Mutations in a minibinder against a Pyramidobacter winged helix-turn-helix protein

The site on this winged helix-turn-helix domain-containing protein, from an unclassified Pyramidobacter, mixes hydrophobic side chains with charged ones and with exposed loop backbone. A binder has to cover the greasy parts without leaving polar groups stripped of water and unpaired. All structures and binding changes described here came from computation, and none was measured.

Target sequence: MSAQESINRTAARTQRALVLRHLKSGRTLTQDEAQALYGVRRLAARISELRNDFGFPIKTETVDVGGVSGLARYSLEQTPEDIKKKRAVLQSLLRGDAVEAVPGVSPDELARLVEYLRADGWPVLAIEGKYVLIGVGKEAASDD

Starting binder, a three-helix design of 71 residues: SVDISKMSMEEALDYIAKEQKEINEAYEKGTKSPEELLEMAKESRKHIFQFSDKFGFSPVDVLEILSDLNQ

Folding the sequences together gives this model.
Amino acid sequence: MSAQESINRTAARTQRALVLRHLKSGRTLTQDEAQALYGVRRLAARISELRNDFGFPIKTETVDVGGVSGLARYSLEQTPEDIKKKRAVLQSLLRGDAVEAVPGVSPDELARLVEYLRADGWPVLAIEGKYVLIGVGKEAASDD
Amino acid sequence: SVDISKMSMEEALDYIAKEQKEINEAYEKGTKSPEELLEMAKESRKHIFQFSDKFGFSPVDVLEILSDLNQ
């Protein structure tokens, strides 16, 4: 594996985190915005990964901007139920030494919510098929 | 051992925030094993629950307050 391929994989992971954090703030995102804000040249690829590999409910809208039609604009569906599930996962991680399951949350939802928490800076370890919260989130959601 | 119930709210938050920074630093630098990190986390979590009980915040709310302080 070349050093460039290793750097590219790290960049893609970082880009997914930046895109996910942007969408979690309640903002929408287009390709031009992703390039300008975060240097993300292949937003659709990052969205596909977030949607298909991690199961995030990312909505795609087709918008017209400045006379250009058919542009994709992405947003994250965040319901009161999703917020409640995030807090339920955190509650379980706080009370348990190692968490395998959370009531009302499927295994696939749990994995997705853990990745959501990790993107938010929460140090969650996966040990022997269980999740362990090591510390509190290191919130760096600066909107300067 | 440390007793959060004997501290003011500000003193308690500062103390627990310091514990959390030490855990985060050790995690990021890889200077501690997962087992050691878990033990540090368990001790700080005890203080989080003491804070929750004394000052009337839910434990998750305390986590979110501490997260904001670590900015």

Each variant was built on the reference, the best design up to that point, and compared with it. Residues belong to the binder unless marked as the target's.

The first variant combined N24W and L63F. In helix 1, N24 only grazed target P123, V136 and K138, while L63 in helix 3 lay against target L94, W122 and V136. Predicted binding stayed about level, and the starting design remained the reference. The pose shifted: W24 hydrogen-bonded to the backbone of target V136 and F63 additionally reached target L133, but R45 left target L94. Gains and losses may have cancelled.

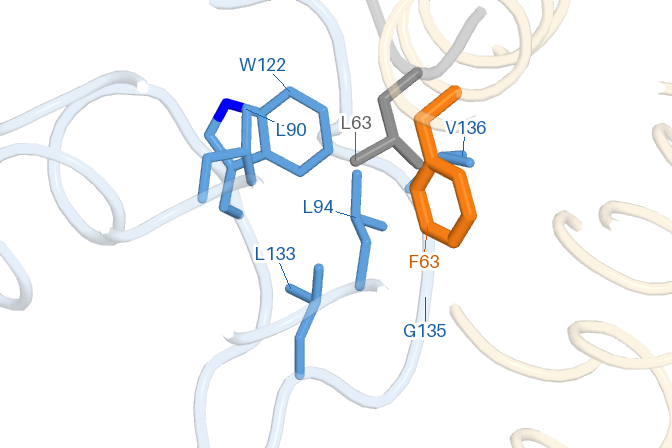
L63F near target L94, W122, L133 and V136, with the old side chain gray, the new one orange and target residues blue. Throughout, dashed lines are the polar contacts of just the one model drawn; only those that persist from model to model count as bonds in the text.

L37F, R45I and Q71S came next. In helix 2, L37 touched target I134, and R45 lay on target L94 while hydrogen-bonding to the target's L133 backbone; terminal Q71 bonded to the backbone of target E139. The set was predicted to weaken binding and was dropped. No reliable pose emerged, though isoleucine could not have supplied arginine's side-chain hydrogen bond.

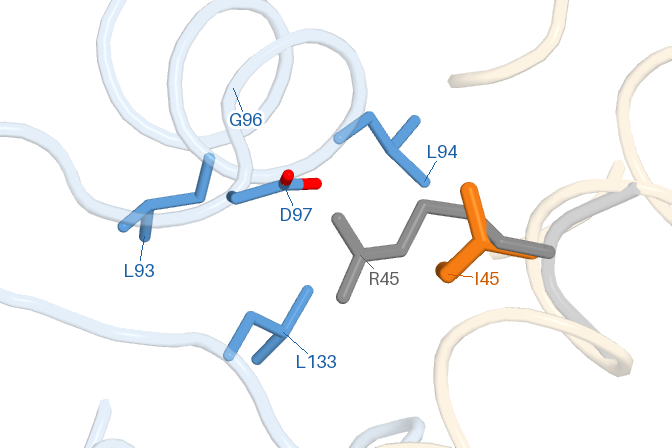
R45I, laid onto the earlier pose, near target L94 and L133.

Q20L removed a helix 1 hydrogen bond to the backbone of target V136, while P59L and V60F changed helix 3 residues that touched, respectively, target L94 and target R87, L90 and Q91. Weaker binding was predicted, so the reference stood. The model could not place this variant with confidence, leaving the cause unresolved.

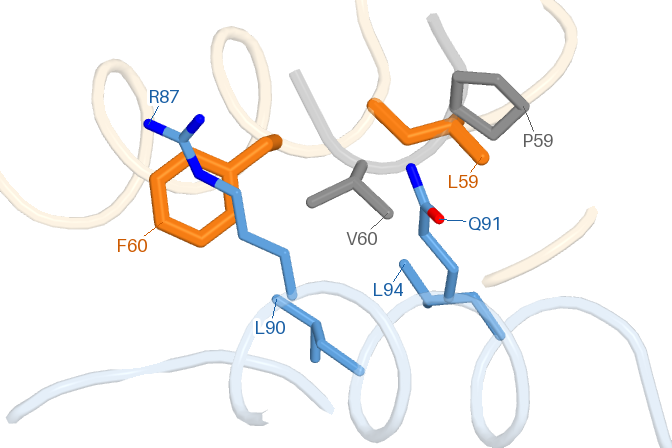
V60F and P59L beside target R87, L90, Q91 and L94.

A41I enlarged an alanine resting on target I134, and R45A and Q71N altered the hydrogen-bond partners of the target's L133 and E139 backbone. This variant was predicted to weaken binding and was set aside. Its pose was uncertain. The loss of R45 was again a plausible cause, though never tested alone.

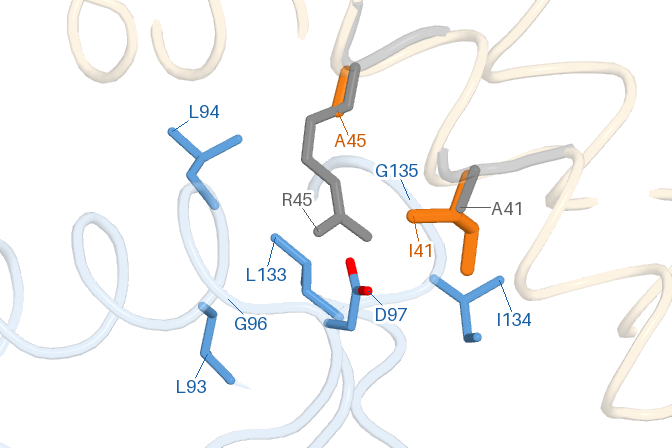
R45A and A41I, laid onto the earlier pose, near target L94, L133 and I134.

P59W and D61W put tryptophans where proline had touched target L94 and aspartate had formed a salt bridge with target R87. The pair was predicted to weaken binding and was not kept. No dependable pose was found; added bulk and the missing charge pair were both possible reasons.

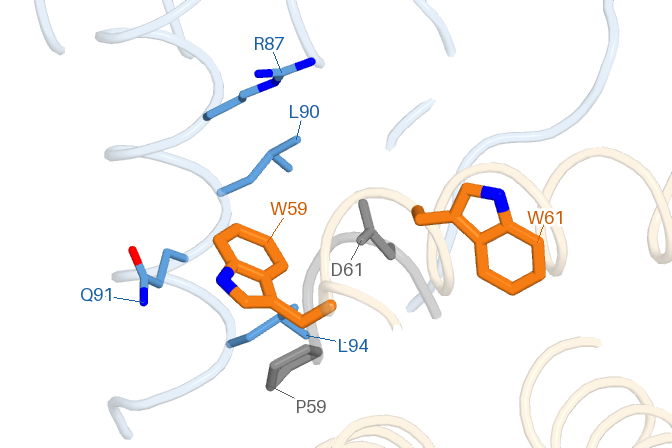
P59W and D61W near target R87, Q91 and L94.

Another variant joined V60L, S67A and Q71M. V60 sat against target R87, L90 and Q91, S67 touched target W122 and hydrogen-bonded to the target's G137 backbone, and Q71 met target E139. Predicted binding weakened, and the reference held. The placement was unreliable, but losing polar side chains beside the target loop may have contributed.

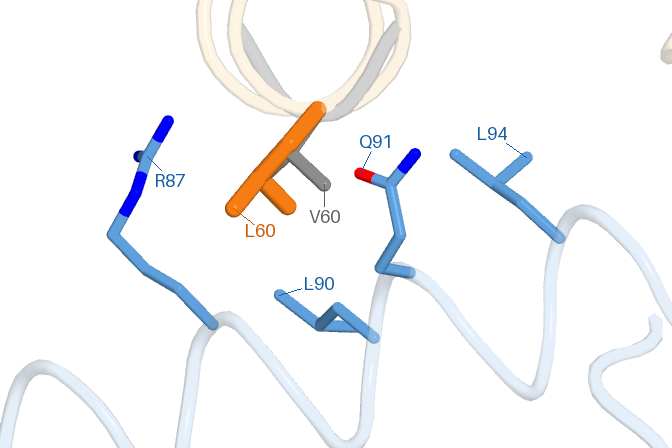
V60L, laid onto the earlier pose, among target R87, L90, Q91 and L94.

L37K placed a charge at the contact with target I134, and S67N lengthened the serine beside target W122 and G137. Together they were predicted to weaken binding and were discarded. Without a trustworthy pose, a poor match between lysine and isoleucine could only be suspected.

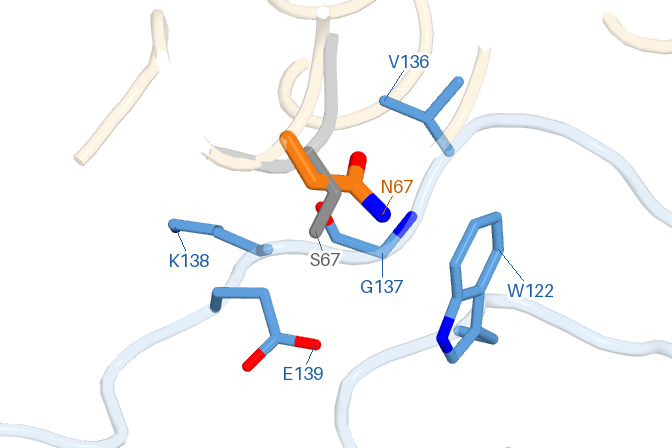
S67N, laid onto the earlier pose, beside target W122, G137 and K138.

N24R, F57M and E64Y changed the asparagine at the edge of the target loop, a loop phenylalanine with no steady contact, and a helix 3 glutamate paired with target R87. These mutations were predicted to strengthen binding, and all entered the reference. R24 hydrogen-bonded to the backbone of target G121 and V136, M57 touched target L18, and Y64 lay against target R21, L90 and W122. Broader coverage probably outweighed the lost salt bridge, although no single mutation could be credited.

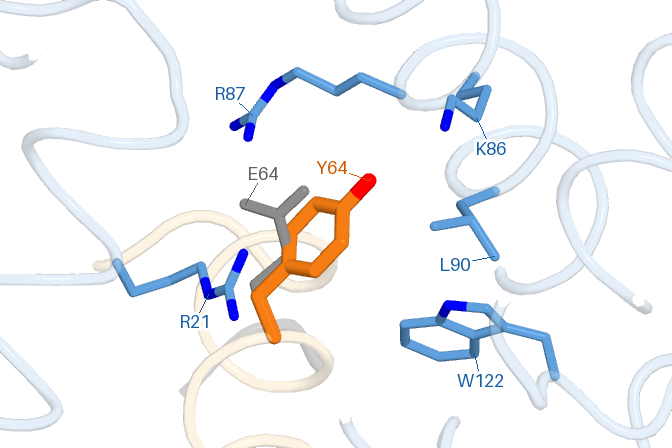
E64Y, with the old binder laid onto the new pose, near target R21, R87, L90 and W122.

E10Y and Q71Y replaced residues touching target T10 and E139, respectively. Predicted binding was essentially unchanged, and neither was retained. Y10 spread over target T14, Q15 and L18 and bonded to the target's Y38 backbone, but Y71 found no steady partner and R24 lost its hydrogen bonds. One contact region seemed to have been traded for another.

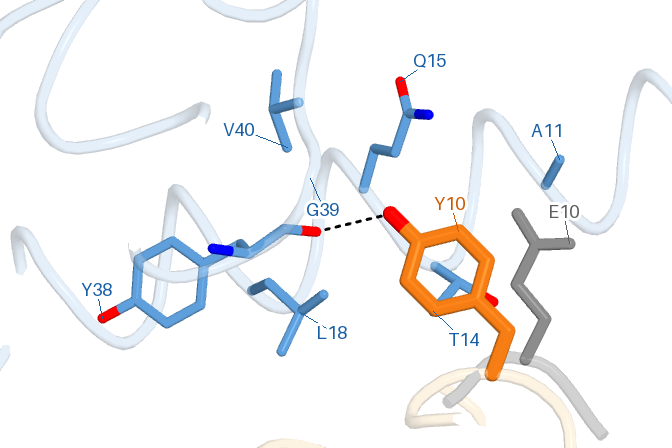
E10Y near target T14, Q15, L18 and Y38.

R24K shortened the side chain bonded to target G121 and V136, L38R charged a helix 2 contact with target V132 and I134, and S67N again altered the neighbor of target W122 and G137. The prediction was for weaker binding, so the reference stayed. The pose was unresolved. Lysine bridges backbone carbonyls less readily than arginine, but either of the other mutations could have been responsible.

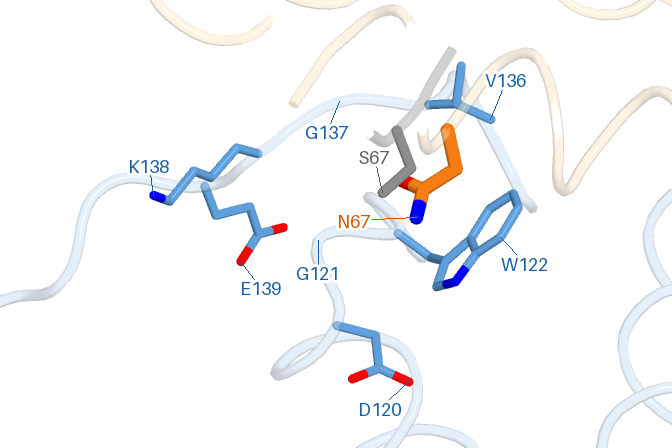
S67N near target W122, V136, G137 and K138.

V60D, I65W and Q71H were then combined. The valine had contacted target R87, L90 and Q91, the helix 3 isoleucine target R21, and the glutamine target E139. A large loss of binding was predicted, and the variant was dropped. No credible pose was obtained; burying a carboxylate beside target L90 was one possible cost.

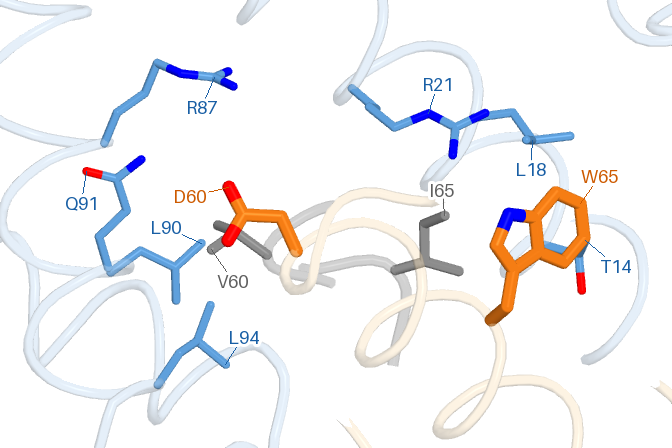
V60D and I65W with target R21, R87, L90 and Q91.

I23E replaced a helix 1 contact with target I134, and P34V changed a helix 2 proline that had no steady partner. The pair was predicted to strengthen binding greatly and was carried forward. The binder shifted, with E23 against target G135 and V34 just brushing target I127. Y27 now covered target I134, R24 exchanged its hydrogen bond to target V136 for one to target G137, and the F55 backbone bonded to target R21. The modest contacts of the new side chains did not explain the gain, which may have come from the repositioning.

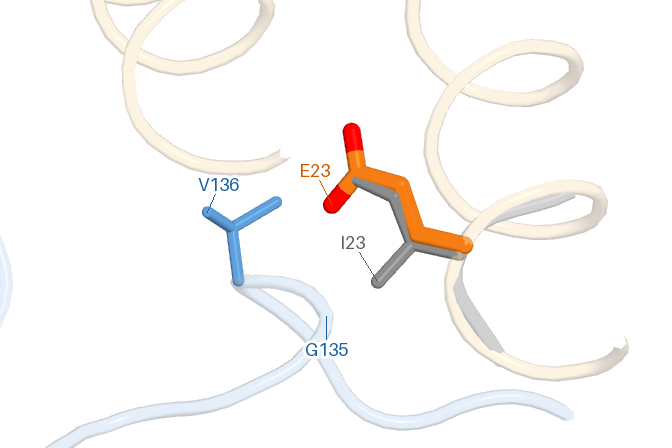
I23E, with the old binder laid onto the new pose, beside target G135 and V136.

L13F and A17L enlarged helix 1 residues near target R13, while I65P replaced an isoleucine now lying across target R13, R16, A17 and L20. Binding was predicted to weaken sharply, and none was kept. The model settled on no firm pose. Proline lacks the amide hydrogen a helix needs, so distortion of helix 3 was a reasonable suspicion.

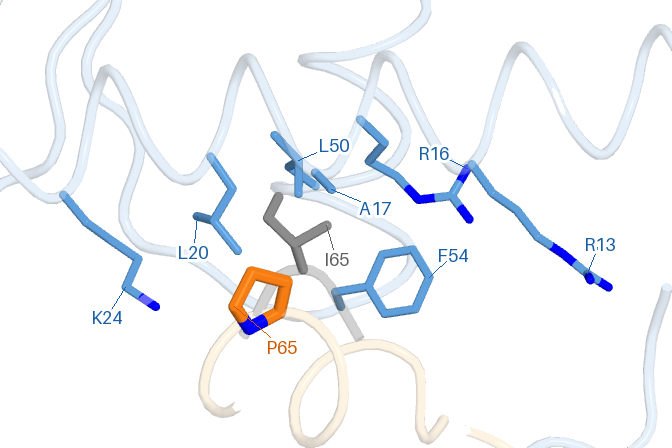
I65P near target R13, R16, A17 and L20.

Q20L, M57V and D68Y altered a contact with target V136, a methionine touching target A17, L20 and R21, and a loop aspartate close to the like charge of target E139. This combination was predicted to weaken binding greatly and was rejected. In a shifted pose, L20 touched target G135 and V136, and Y68 lay against target R16, A17, L20 and L50. V57, however, hardly reached target R21, and M9 and F49 lost target T14 and R95. The tyrosine's new contacts apparently did not repay the disturbance.

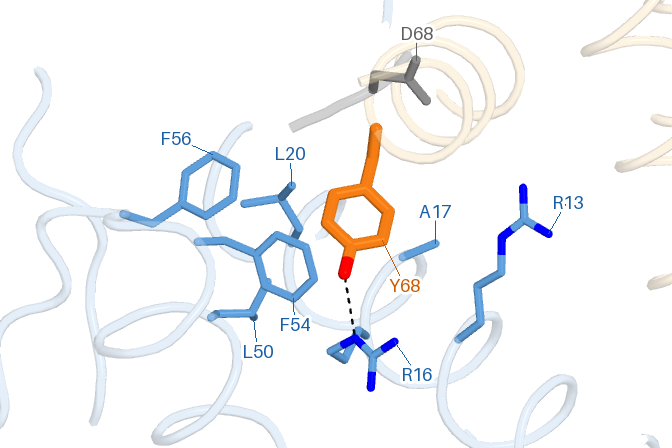
D68Y, with the old binder laid onto the new pose, near target R16, A17, L20 and L50.

M9E, L37I and D61E followed. M9 in helix 1 covered target T14 and L18, L37 touched target I134, and D61 lay on target L20 while pairing with target K24. Much weaker binding was predicted, leaving the reference in place. The pose moved, and although I37 still touched target I134, E9 had no steady contact and E61 only skimmed target R87. Losing both a hydrophobic contact and a salt bridge was the likely cost.

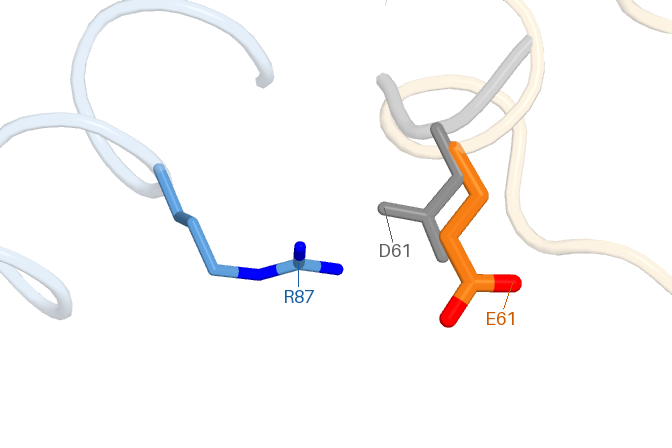
D61E, with the old binder laid onto the new pose, near target R87.

L63M and Y64E changed neighbors in helix 3: the leucine touched target L90, L94, W122 and V136, and the tyrosine target F54, F56, R87, L90 and W122. They were predicted to weaken binding substantially and were not adopted. M63 kept the leucine's partners and added target L133, whereas E64 formed a salt bridge with target R87 but gave up target F54, F56 and L90. This pointed to the missing aromatic ring as the likelier cause.

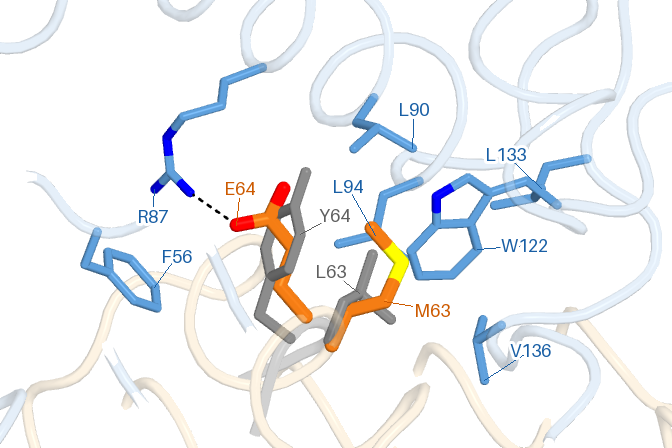
Y64E and L63M among target F56, R87, L90, L94 and W122.

L66K and D68E replaced a helix 3 leucine in faint contact with target R13 and the aspartate near target E139. Predicted binding fell steeply, and the reference was retained. E68 paired with target R27 in a shifted pose, K66 had no steady partner, and M9 and E10 lost their contacts with target T10, T14 and L18. The new salt bridge seemed a poor exchange for the earlier fit.

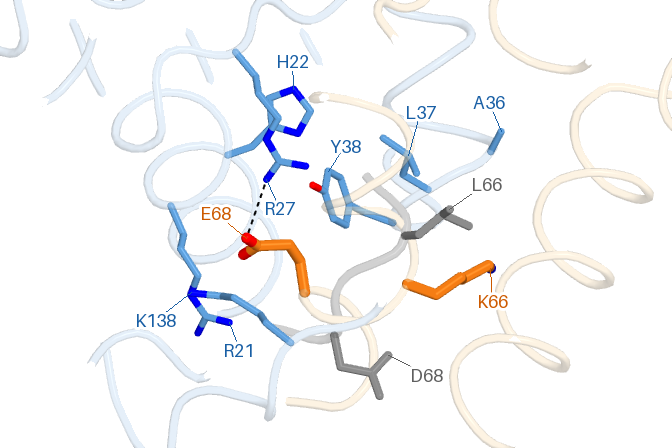
D68E and L66K, with the old binder laid onto the new pose, near target R21, R27 and K138.

Q20L returned at the contact with target V136, this time with E28Y in helix 1 and S58D in the loop before helix 3, where neither old residue had a steady partner. The set was predicted to strengthen binding and became the reference. L20 stayed on target V136, Y28 reached target E139, and both D58 and D61 formed salt bridges with target R87. These additions at the rim plausibly helped. Q20L had also appeared in variants predicted to bind more weakly, so its own effect remained unclear.

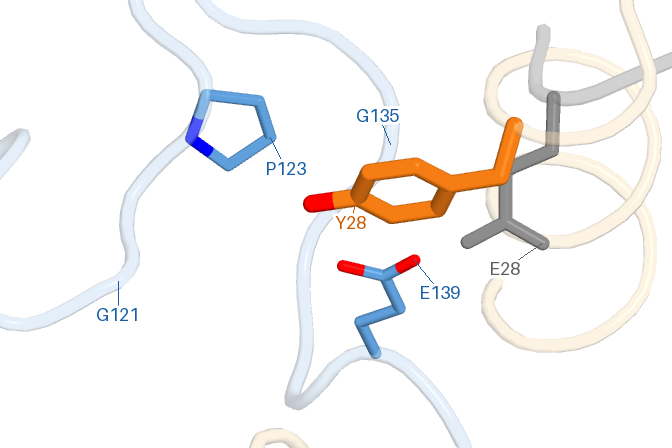
E28Y near target P123, G135 and E139.

Y27L, S67D and L69K were tried together. Y27 covered target P123, L125, I134 and G135, S67 sat against target W122, and L69 in the tail lay on target G121, W122, G137 and K138. A marked weakening of binding was predicted, and they were left out. D67 kept target W122 and bonded to the target's G137 backbone, but L27 lost target P123 and G135, and K69 only grazed target D53 and K138. Reduced coverage of the target loops probably contributed.

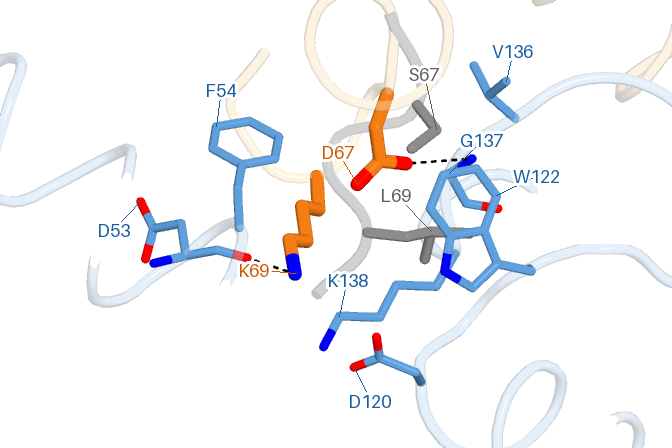
L69K and S67D, with the old binder laid onto the new pose, near target D53, W122, G137 and K138.

The best design overall carried L20, E23, R24, Y28, V34, M57, D58 and Y64 from the mutations Q20L, I23E, N24R, E28Y, P34V, F57M, S58D and E64Y. It was predicted to bind far more strongly than the start, with a confidently modelled interface.

Final binder: SVDISKMSMEEALDYIAKELKEEREAYYKGTKSVEELLEMAKESRKHIFQFSDKFGMDPVDVLYILSDLNQ

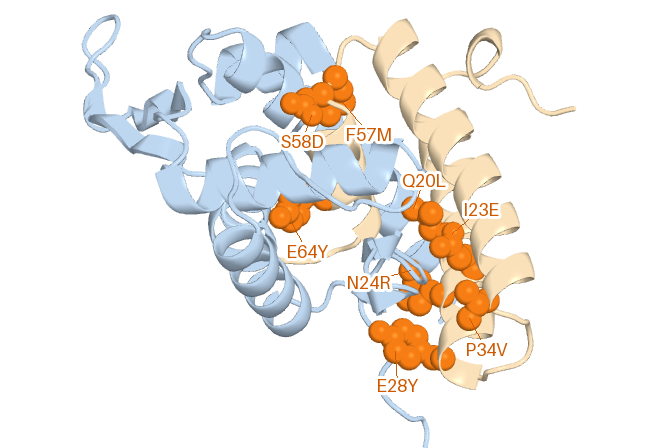
The whole final complex, with the target pale blue, the binder pale orange and side chains that differ from the start as orange spheres.

The predictions favored a hydrophobic center on helix 3, with V60, L63 and an aromatic Y64 covering target L90, L94 and W122. Beside it, they favored Y27, L37 and L38 over target P123, L125, V132 and I134, and L69 against the target loops. Exposed target backbone from L133 to K138 was matched by hydrogen bonds from E23, R24, R45 and S67. Aspartates at 58 and 61 suited target R87 and K24, while nonpolar M9, M57 and I65 covered the target helix from R13 to R21.

The predictions disfavored variants that put charges at the hydrophobic positions 9, 37, 38, 60, 64 or 69, removed R45, shrank Y27 or M57, or placed proline within helix 3. A new salt bridge did not rescue variants that gave up established packing. Because every variant carried several mutations, these preferences were inferences from combinations, and none was established for a single residue.